A glutamine on a loop of the bacterial pyridoxal phosphate homeostasis protein sat at the center of this binding site, with lysines and arginines around it. Facing it was a helical minibinder of 73 residues. The structures and outcomes here were all computed, and none was measured in a lab.

Target: MTHDTDTEALAALDRRYARVLAAIDAACARAGRSPDEVTLVAASKTVAPEVLGHLVARGHRVFGENRVQEAAAKWPRVRPALPRELRLIGPLQTNKVRDAVRSFDVIESVDREKLVAALGREQDAQGRAVRMLVQVNIGGEQQKSGCPVERADALIERARGHYGLAVDGIMGIPPHGTDPRPHFRSLAAIARRNGLGVVSMGMSGDFDVAIAEGATHVRVGSAVFGPRVPPSDRPAATGAHR

Starting binder: RELSLDEADDYANAFDKKYVDELGYTLEDLAKDYGISESDPIMKYVREGDKMMFLRNFAKKVGVDELYRIVYA

Modelled complex:
């Protein structure tokens, strides 16, 4: 019974994964784009290593993680141990930069010069090149991640020029509950005027619109992995030791 | 006033050092001690482990001076 449930869960994962790939292909066709122009970033926060191994065995190669510590703990356990690209799509504190450079190929969440400087120092120290995207607060939302829109061009130039770092493109997350199309268009415009080829935008609910507006990387979690049981609002049964 | 991203980074790193690393005192504990409801929109940052944005929004609720006292005093 438990064995049969696990098999059905993996079959459901396969169906969801195939459906997302087909939807990306269809969105590309509608936009007059080759499917080769769009990369699916499988957003794997809270996903168990066994589930990730199933997708790796299926040939999926690009994953997005929100937390450095989770990624560092779980990815060494993923089997088969095939090459894959790990992208940090969540926020990065400078005290985590050492572990992030060790664990990730791309940092998508770069939104301030202090972080650029820390990444530059650490990749030199480890002898490991890390590519980056500048995250823009494209909706101008107060108290949200992302470089202010009016400062994005300067941050890109600062990272590439002064620090000599590999800035591949930009990333953004439009405000929840609004039409994302104008924001996607603005993100693409920022990338274009800075000569950047990577535009990471679009998630489970709107990646088709993002593709129409020029996305090169779409970050899809629940449409691939299914709905997740929310974490408990209370710490697990370790509270007695605090 | 609004904390900059650099300031949020500084506060988050200092919080890690003073509270998390030495005491095991977490953002959940801070929210509870300041009476922030589990349904409050900023609690998503606790669940996501986004200390920078939690503290940035927390400072808007309690004031930057109070956050400074919590972390640096």
């Amino acid at each position: 019974m438990t064995h049969d449930t696990d098999t059905e869960a993996l079959a459901a994962l396969d169906r969801r994964y195939a459906r997302v790939l087909a939807a990306i292909d269809a969105a590309c066709a509608r936009a007059g784009r080759s499917p080769d122009e769009v990369t699916l970033v499988a957003a794997s926060k809270t996903v168990a290593p066994e589930v990730l191994g199933h997708l790796v065995a299926r040939g999926h190669r690009v994953f997005g993680e929100n937390r450095v510590q989770e990624a560092a703990a779980k990815w060494p356990r993923v089997r088969p141990a095939l090459p894959r690209e790990l992208r940090l799509i969540g926020p990065l504190q400078t005290n985590k930069v050492r572990d992030a450079v060790r664990s990730f190929d791309v940092i998508e969440s770069v939104d301030r010069e202090k972080l650029v400087a820390a990444l530059g120092r650490e990749q030199d120290a480890q002898g490991r090149a890390v590519r980056m995207l500048v995250q823009v607060n494209i909706g101008g939302e107060q108290q949200k991640s992302g470089c202010p829109v009016e400062r994005a061009d300067a941050l890109i130039e600062r990272a590439r020029g002064h620090y000599g770092l590999a800035v591949d493109g930009i990333m953004g997350i439009p405000p929840h509950g609004t039409d994302p199309r104008p924001h996607f268009r603005s993100l693409a415009a920022i990338a274009r005027r800075n000569g950047l080829g990577v535009v990471s935008m679009g998630m489970s609910g709107d990646f088709d619109v993002a593709i129409a507006e020029g996305a090169t990387h779409v970050r899809v979690g629940s449409a691939v992995f299914g709905p997740r049981v929310p974490p408990s609002d209370r710490p697990a049964a370790t509270g007695a030791h605090r | 006033r609004e904390l900059s991203l650099d300031e949020a980074d500084d506060y988050a790193n200092a919080f890690d050092k003073k509270y998390v690393d030495e005491l095991g005192y977490t953002l959940e504990d801070l929210a509870k001690d300041y009476g922030i409801s589990e349904s409050d929109p900023i609690m998503k940052y606790v669940r996501e482990g986004d200390k920078m944005m939690f503290l940035r929004n927390f400072a808007k609720k309690v004031g930057v001076d109070e956050l400074y006292r919590i972390v640096y005093a």

That glutamine, target Gln93, lay against the binder's first and fourth helices. Helix 1 followed the target from Gln93 to Lys96 and also met Arg112 and Lys114. Helix 3 reached target Arg67, while helix 4 rested on the target loop carrying Gln143 and Lys144. Each round mutated the parent, meaning the best binder so far, and was compared with it.

Round 1 introduced p.Gly24Phe and gave a large predicted loss. Binder Gly24 sat in a loop with no lasting target contact, yet the variant could not be placed reliably on the target. Glycine allows backbone angles that are difficult for other residues, so phenylalanine may have disturbed the binder's own fold. The starting design remained the parent.

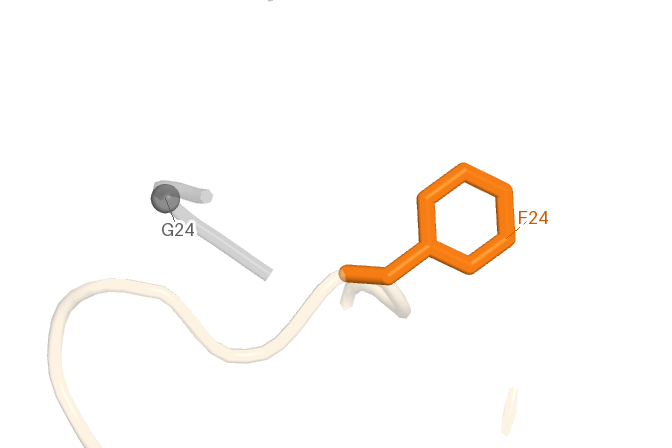
The p.Gly24Phe variant overlaid on the parent's pose, with the old side chain gray and the new one orange; target residues, blue in close-ups, are too distant to appear. In every panel, a dashed line is a polar contact in that particular model; the text follows the consensus of the predictions, so the two can differ.

Round 2 paired p.Lys51Arg with p.Met53Ser, and computed binding stayed about level. In helix 4, Lys51 had only grazed target Gln93, whereas arginine hydrogen-bonded to it and packed against it, but also approached the positive charge of target Lys96. Position 53 traded packing against target Lys144 for a hydrogen bond to Ser145. These changes may have offset each other, and neither mutation was kept.

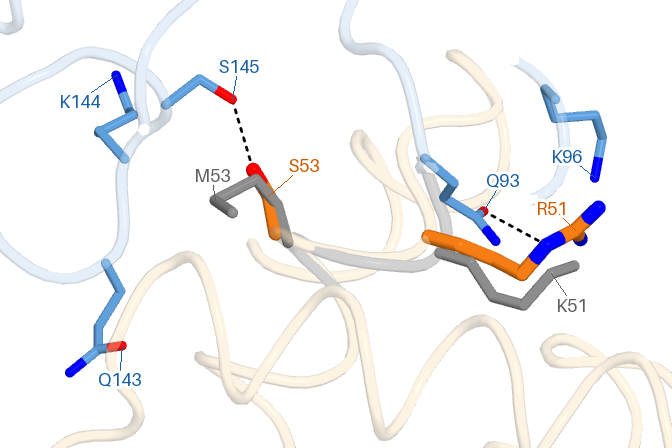
The p.Lys51Arg and p.Met53Ser sites with target Gln93, Lys96, Gln143, Lys144 and Ser145.

With p.Asp10Gln and p.Met53Gln in round 3, computed binding went down sharply. In the parent, Asp10 of helix 1 formed a salt bridge with target Lys114, and Met53 lay against target Lys144. The discarded variant had no dependable bound model. Neutral glutamine cannot form that salt bridge, which was one plausible cause, although the change at position 53 could also have contributed.

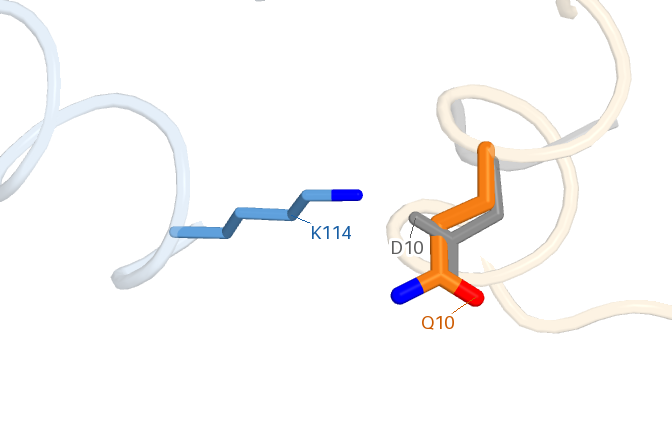
The p.Asp10Gln site overlaid on the parent's pose, beside target Lys114.

Round 4 tried p.Lys51Thr, which was predicted to improve binding. Both the lysine and the threonine merely brushed target Gln93, so the contacts did not explain the gain. Removing a positive charge near a basic surface may have helped, which would fit the lack of a gain from the arginine-containing pair in round 2. This variant became the parent.

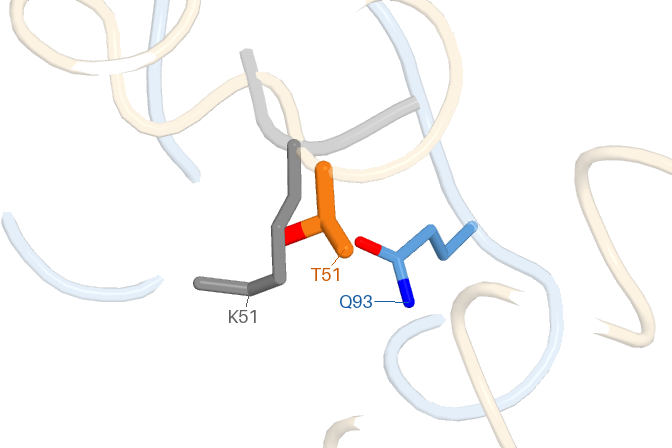
The p.Lys51Thr site next to target Gln93.

In round 5, p.Asn13Ser and p.Asp16Pro made a far poorer predicted binder. Binder Asn13 had hydrogen-bonded to target Gln93, Thr94 and Asn95, while Asp16 had bonded to target Gln93 and Asn95 and paired with Lys96. No trustworthy placement emerged for the variant. Serine was probably too short for that network, and proline both removed the carboxylate and risked distorting helix 1. Both were dropped.

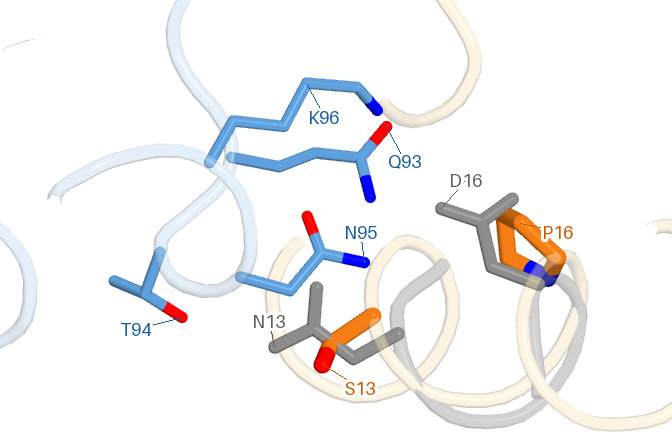
The p.Asn13Ser and p.Asp16Pro sites superimposed on the parent's pose, with target Gln93, Thr94, Asn95 and Lys96.

Round 6 brought p.Leu5Arg and p.Arg56Gln, with essentially no predicted change. Leu5 in helix 1 had packed against target Asp111 and Arg112. Arginine there formed a salt bridge with Asp111 and a hydrogen bond to target Ser145, at the price of lying near the like charge of Arg112. In helix 4, Gln56 lost the old hydrogen bond to the backbone of target Lys144. The binder also shifted, and its Asn57 let go of target Gln143. New contacts seemed only to replace old ones, and the parent stood.

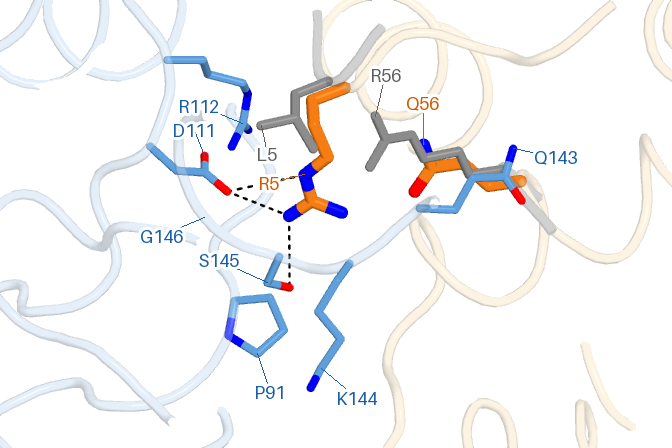
The p.Leu5Arg and p.Arg56Gln sites among target residues including Asp111, Arg112, Gln143, Lys144 and Ser145.

The round 7 variant, p.Asp16Glu with p.Glu48Asn, underperformed in silico and was set aside. Binder Glu16 kept the aspartate's links to target Gln93, Asn95 and Lys96, and position 48 in helix 3 still bonded to target Arg67 through its own backbone. The contacts therefore offered no explanation. The greater flexibility of glutamate at 16 or the loss of negative charge at 48 might have been responsible.

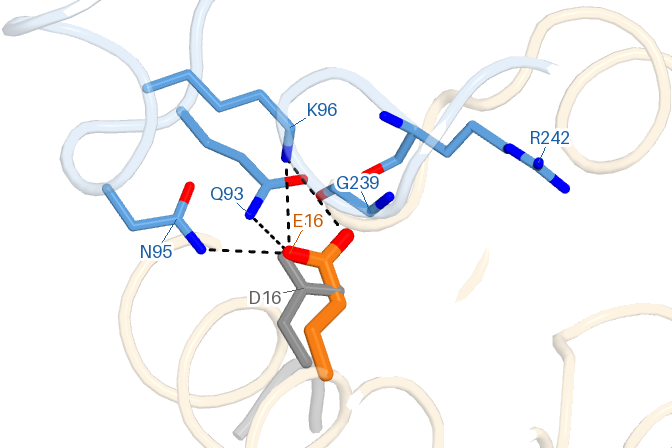
The p.Asp16Glu site with nearby target residues, including Gln93, Asn95 and Lys96.

Round 8 combined p.Ala12Ile and p.Asn57Glu, which were predicted to impair binding severely. Binder Ile12 still lay against target Gln93, but Glu57 lost the asparagine's hydrogen bond to the backbone of target Gln143 and hardly reached that residue. The binder moved, gaining some backbone hydrogen bonds while its Asn13 lost the bond to Gln93. A bulkier residue at 12 may have displaced helix 1, and glutamate lacks the amide donor of asparagine, so either could have mattered. Neither was retained.

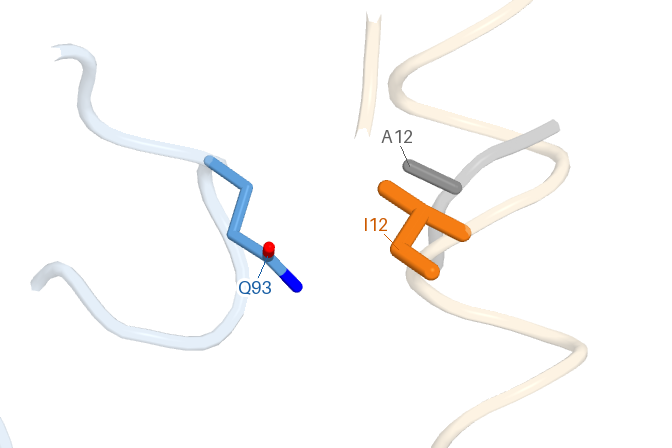
The p.Ala12Ile site against target Gln93.

Round 9 tested p.Asp9Asn and p.Gly49Asp, and the predicted loss was large. Asp9 in helix 1 had hydrogen-bonded to both the backbone and side chain of target Thr94 and formed a salt bridge with Arg112. Gly49, in a binder loop, had only skimmed target Arg67. The variant's position on the target was too uncertain to interpret. Losing the charge at 9 or the loop's flexibility at 49 could have been the cause, and the parent was unchanged.

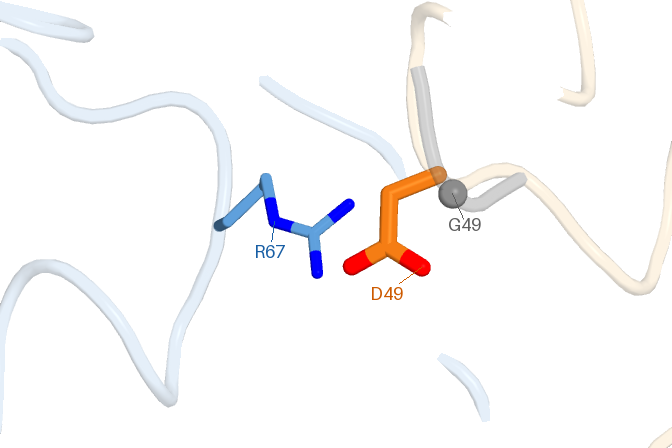
The p.Gly49Asp site overlaid on the parent's pose, near target Arg67.

In round 10, p.Glu2Val and p.Asp16Glu sent computed binding down. Near the binder's N-terminus, Glu2 had hydrogen-bonded to the backbone of target Gln143, whereas nonpolar valine made only glancing contact with Gln142. Binder Glu16 again kept the aspartate's partners. The lost bond was a possible cause, but so was the longer acid at 16, shared with round 7. This pair was also left behind.

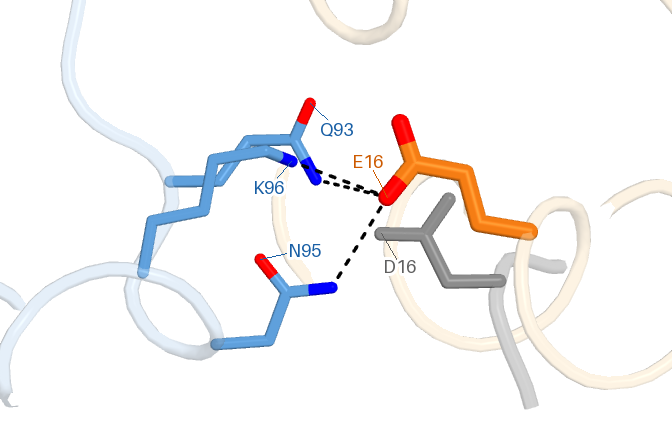
The p.Asp16Glu site facing target Gln93, Asn95 and Lys96.

Round 11, carrying p.Glu2Tyr and p.Asp10Ser, underperformed by a wide margin in silico. It removed the binder acids that had engaged the backbone of target Gln143 and the side chain of Lys114, and it yielded no reliable complex. Together with round 3, this suggested that the Asp10 salt bridge mattered, though Asp10 was never changed alone. The parent was retained.

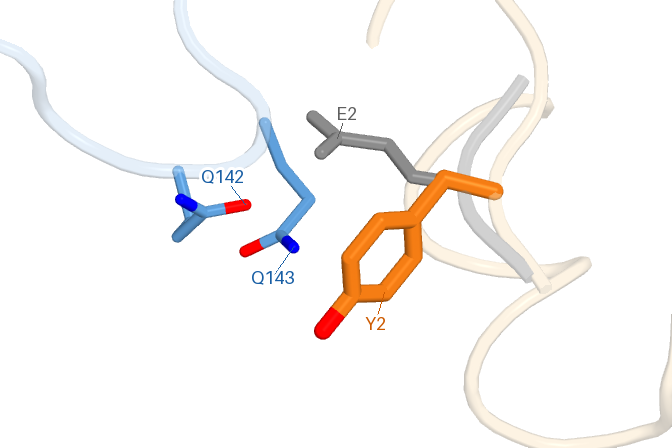
The p.Glu2Tyr site superimposed on the parent's pose, with target Gln142 and Gln143.

Round 12 applied p.Lys44Asp and p.Glu48Lys to helix 3 and produced a poorer predicted binder. Binder Lys44 had sat close to the like charge of target Lys144, and aspartate removed that repulsion without finding a stable partner. Meanwhile, Lys48 lost the backbone hydrogen bond to target Arg67. Putting a positive charge near that arginine may have outweighed any relief at 44. Neither mutation went forward.

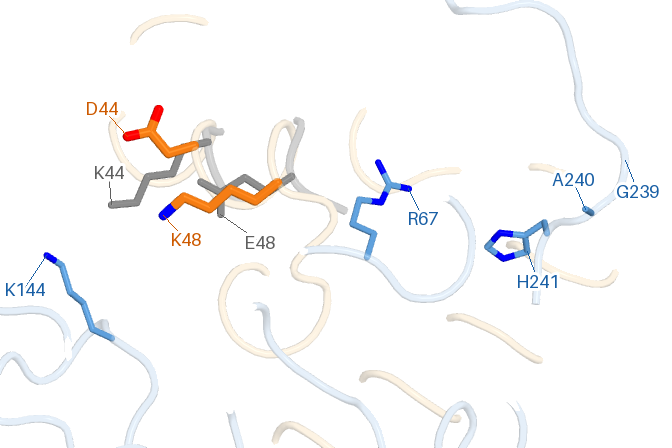
The p.Lys44Asp and p.Glu48Lys sites with target residues including Arg67 and Lys144.

For p.Asp9Asn with p.Asp16Glu in round 13, computed binding fell steeply, and the variant was dropped. It could not be positioned with any certainty. Other Glu16 variants had kept their place on the target and lost less, whereas both Asn9 variants suffered large losses. That pointed toward the charge of binder Asp9, since asparagine is similar in size but cannot form a salt bridge with target Arg112.

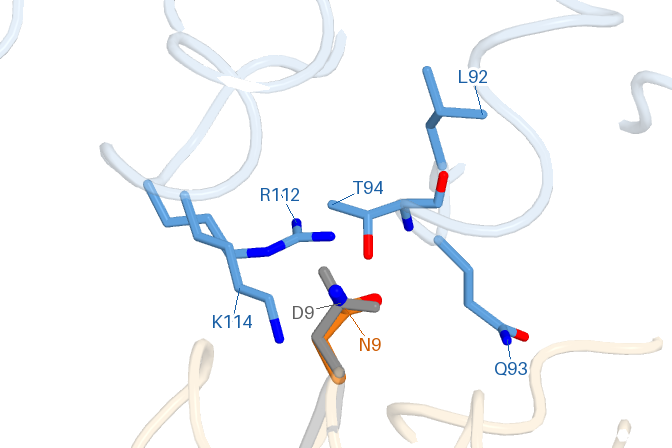
The p.Asp9Asn site overlaid on the parent's pose, with target Leu92, Gln93, Thr94, Arg112 and Lys114.

Round 14 joined p.Thr26Ser and p.Lys44Glu for a predicted gain. Binder loop position 26 had no persistent target contact before or after. Glu44 had none in this model either, but the repulsion with target Lys144 was gone, and neighboring binder Tyr45 gained a hydrogen bond to the backbone of target Gln143. Charge reversal seemed the likelier contributor, provided Lys48 had masked a similar benefit in round 12. Both mutations joined Thr51 in the new parent.

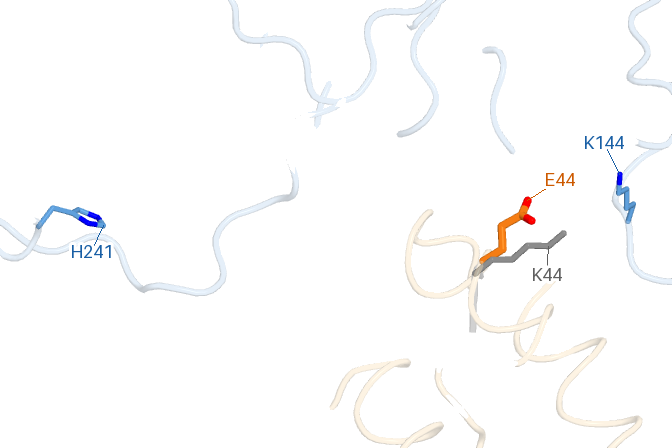
The p.Lys44Glu site with target Lys144 and His241.

In round 15, the variant with p.Arg47Asp and p.Arg56Asn outperformed the parent in silico. Arg47 in helix 3 had scarcely touched target Arg67, while aspartate formed a salt bridge with target Arg234. Binder position 56 exchanged a hydrogen bond to the backbone of target Gln142 for packing against Gln143. Elsewhere, binder Asp9 gained a salt bridge with target Lys114, and Tyr45 lost its recent hydrogen bond. Both mutations removed positive charge facing a basic site, so neither could take sole credit. Both were kept.

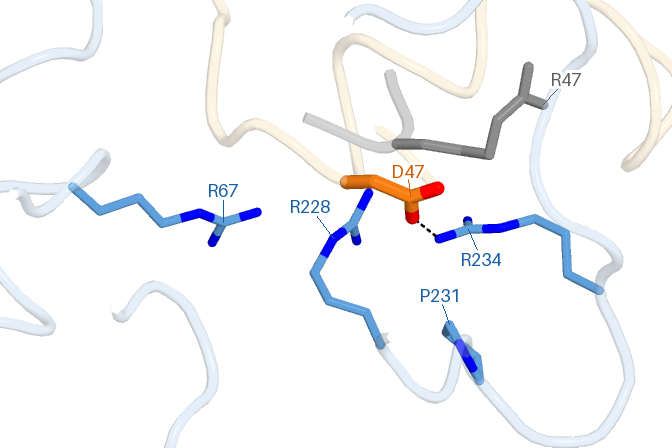
The p.Arg47Asp site with target Arg67, Arg228, Pro231 and Arg234.

That variant was the best overall and a far better predicted binder than the start, with a confidently modelled interface. It carried p.Thr26Ser, p.Lys44Glu, p.Arg47Asp, p.Lys51Thr and p.Arg56Asn.

Final binder: RELSLDEADDYANAFDKKYVDELGYSLEDLAKDYGISESDPIMEYVDEGDTMMFLNNFAKKVGVDELYRIVYA

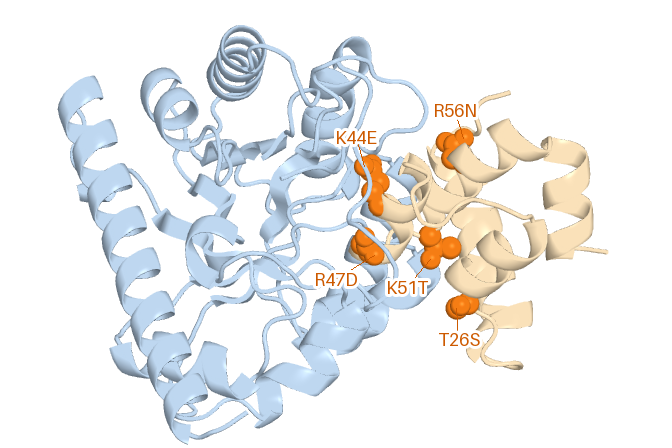
The whole final complex, with the target pale blue, the binder pale orange and side chains that differ from the start as orange spheres.

The predictions favored an acidic, polar face on binder helix 1. Asp9 engaged target Thr94, Arg112 and Lys114, Asp10 paired with Lys114, and Asn13 and Asp16 hydrogen-bonded around target Gln93. Binder Leu5, a small Ala12 and Met52 supplied the packing beside them. The target's Gln143 loop was held by binder Glu2, Met53 and the amides of Asn56 and Asn57.

Along helices 3 and 4, the predictions favored acids or short neutral side chains in place of lysine and arginine. In the final model, binder Glu44 paired with target Lys144, Asp47 paired with target Arg234, and Thr51 hydrogen-bonded to target Gln93. They disfavored variants that neutralized binder Glu2, Asp9 or Asp10, shortened Asn13, put proline or glutamate at 16, enlarged Ala12, made 48 basic or 57 acidic, or replaced the loop glycines at 24 and 49. Most of those mutations came in pairs, so only the effects of p.Gly24Phe and p.Lys51Thr were seen in isolation.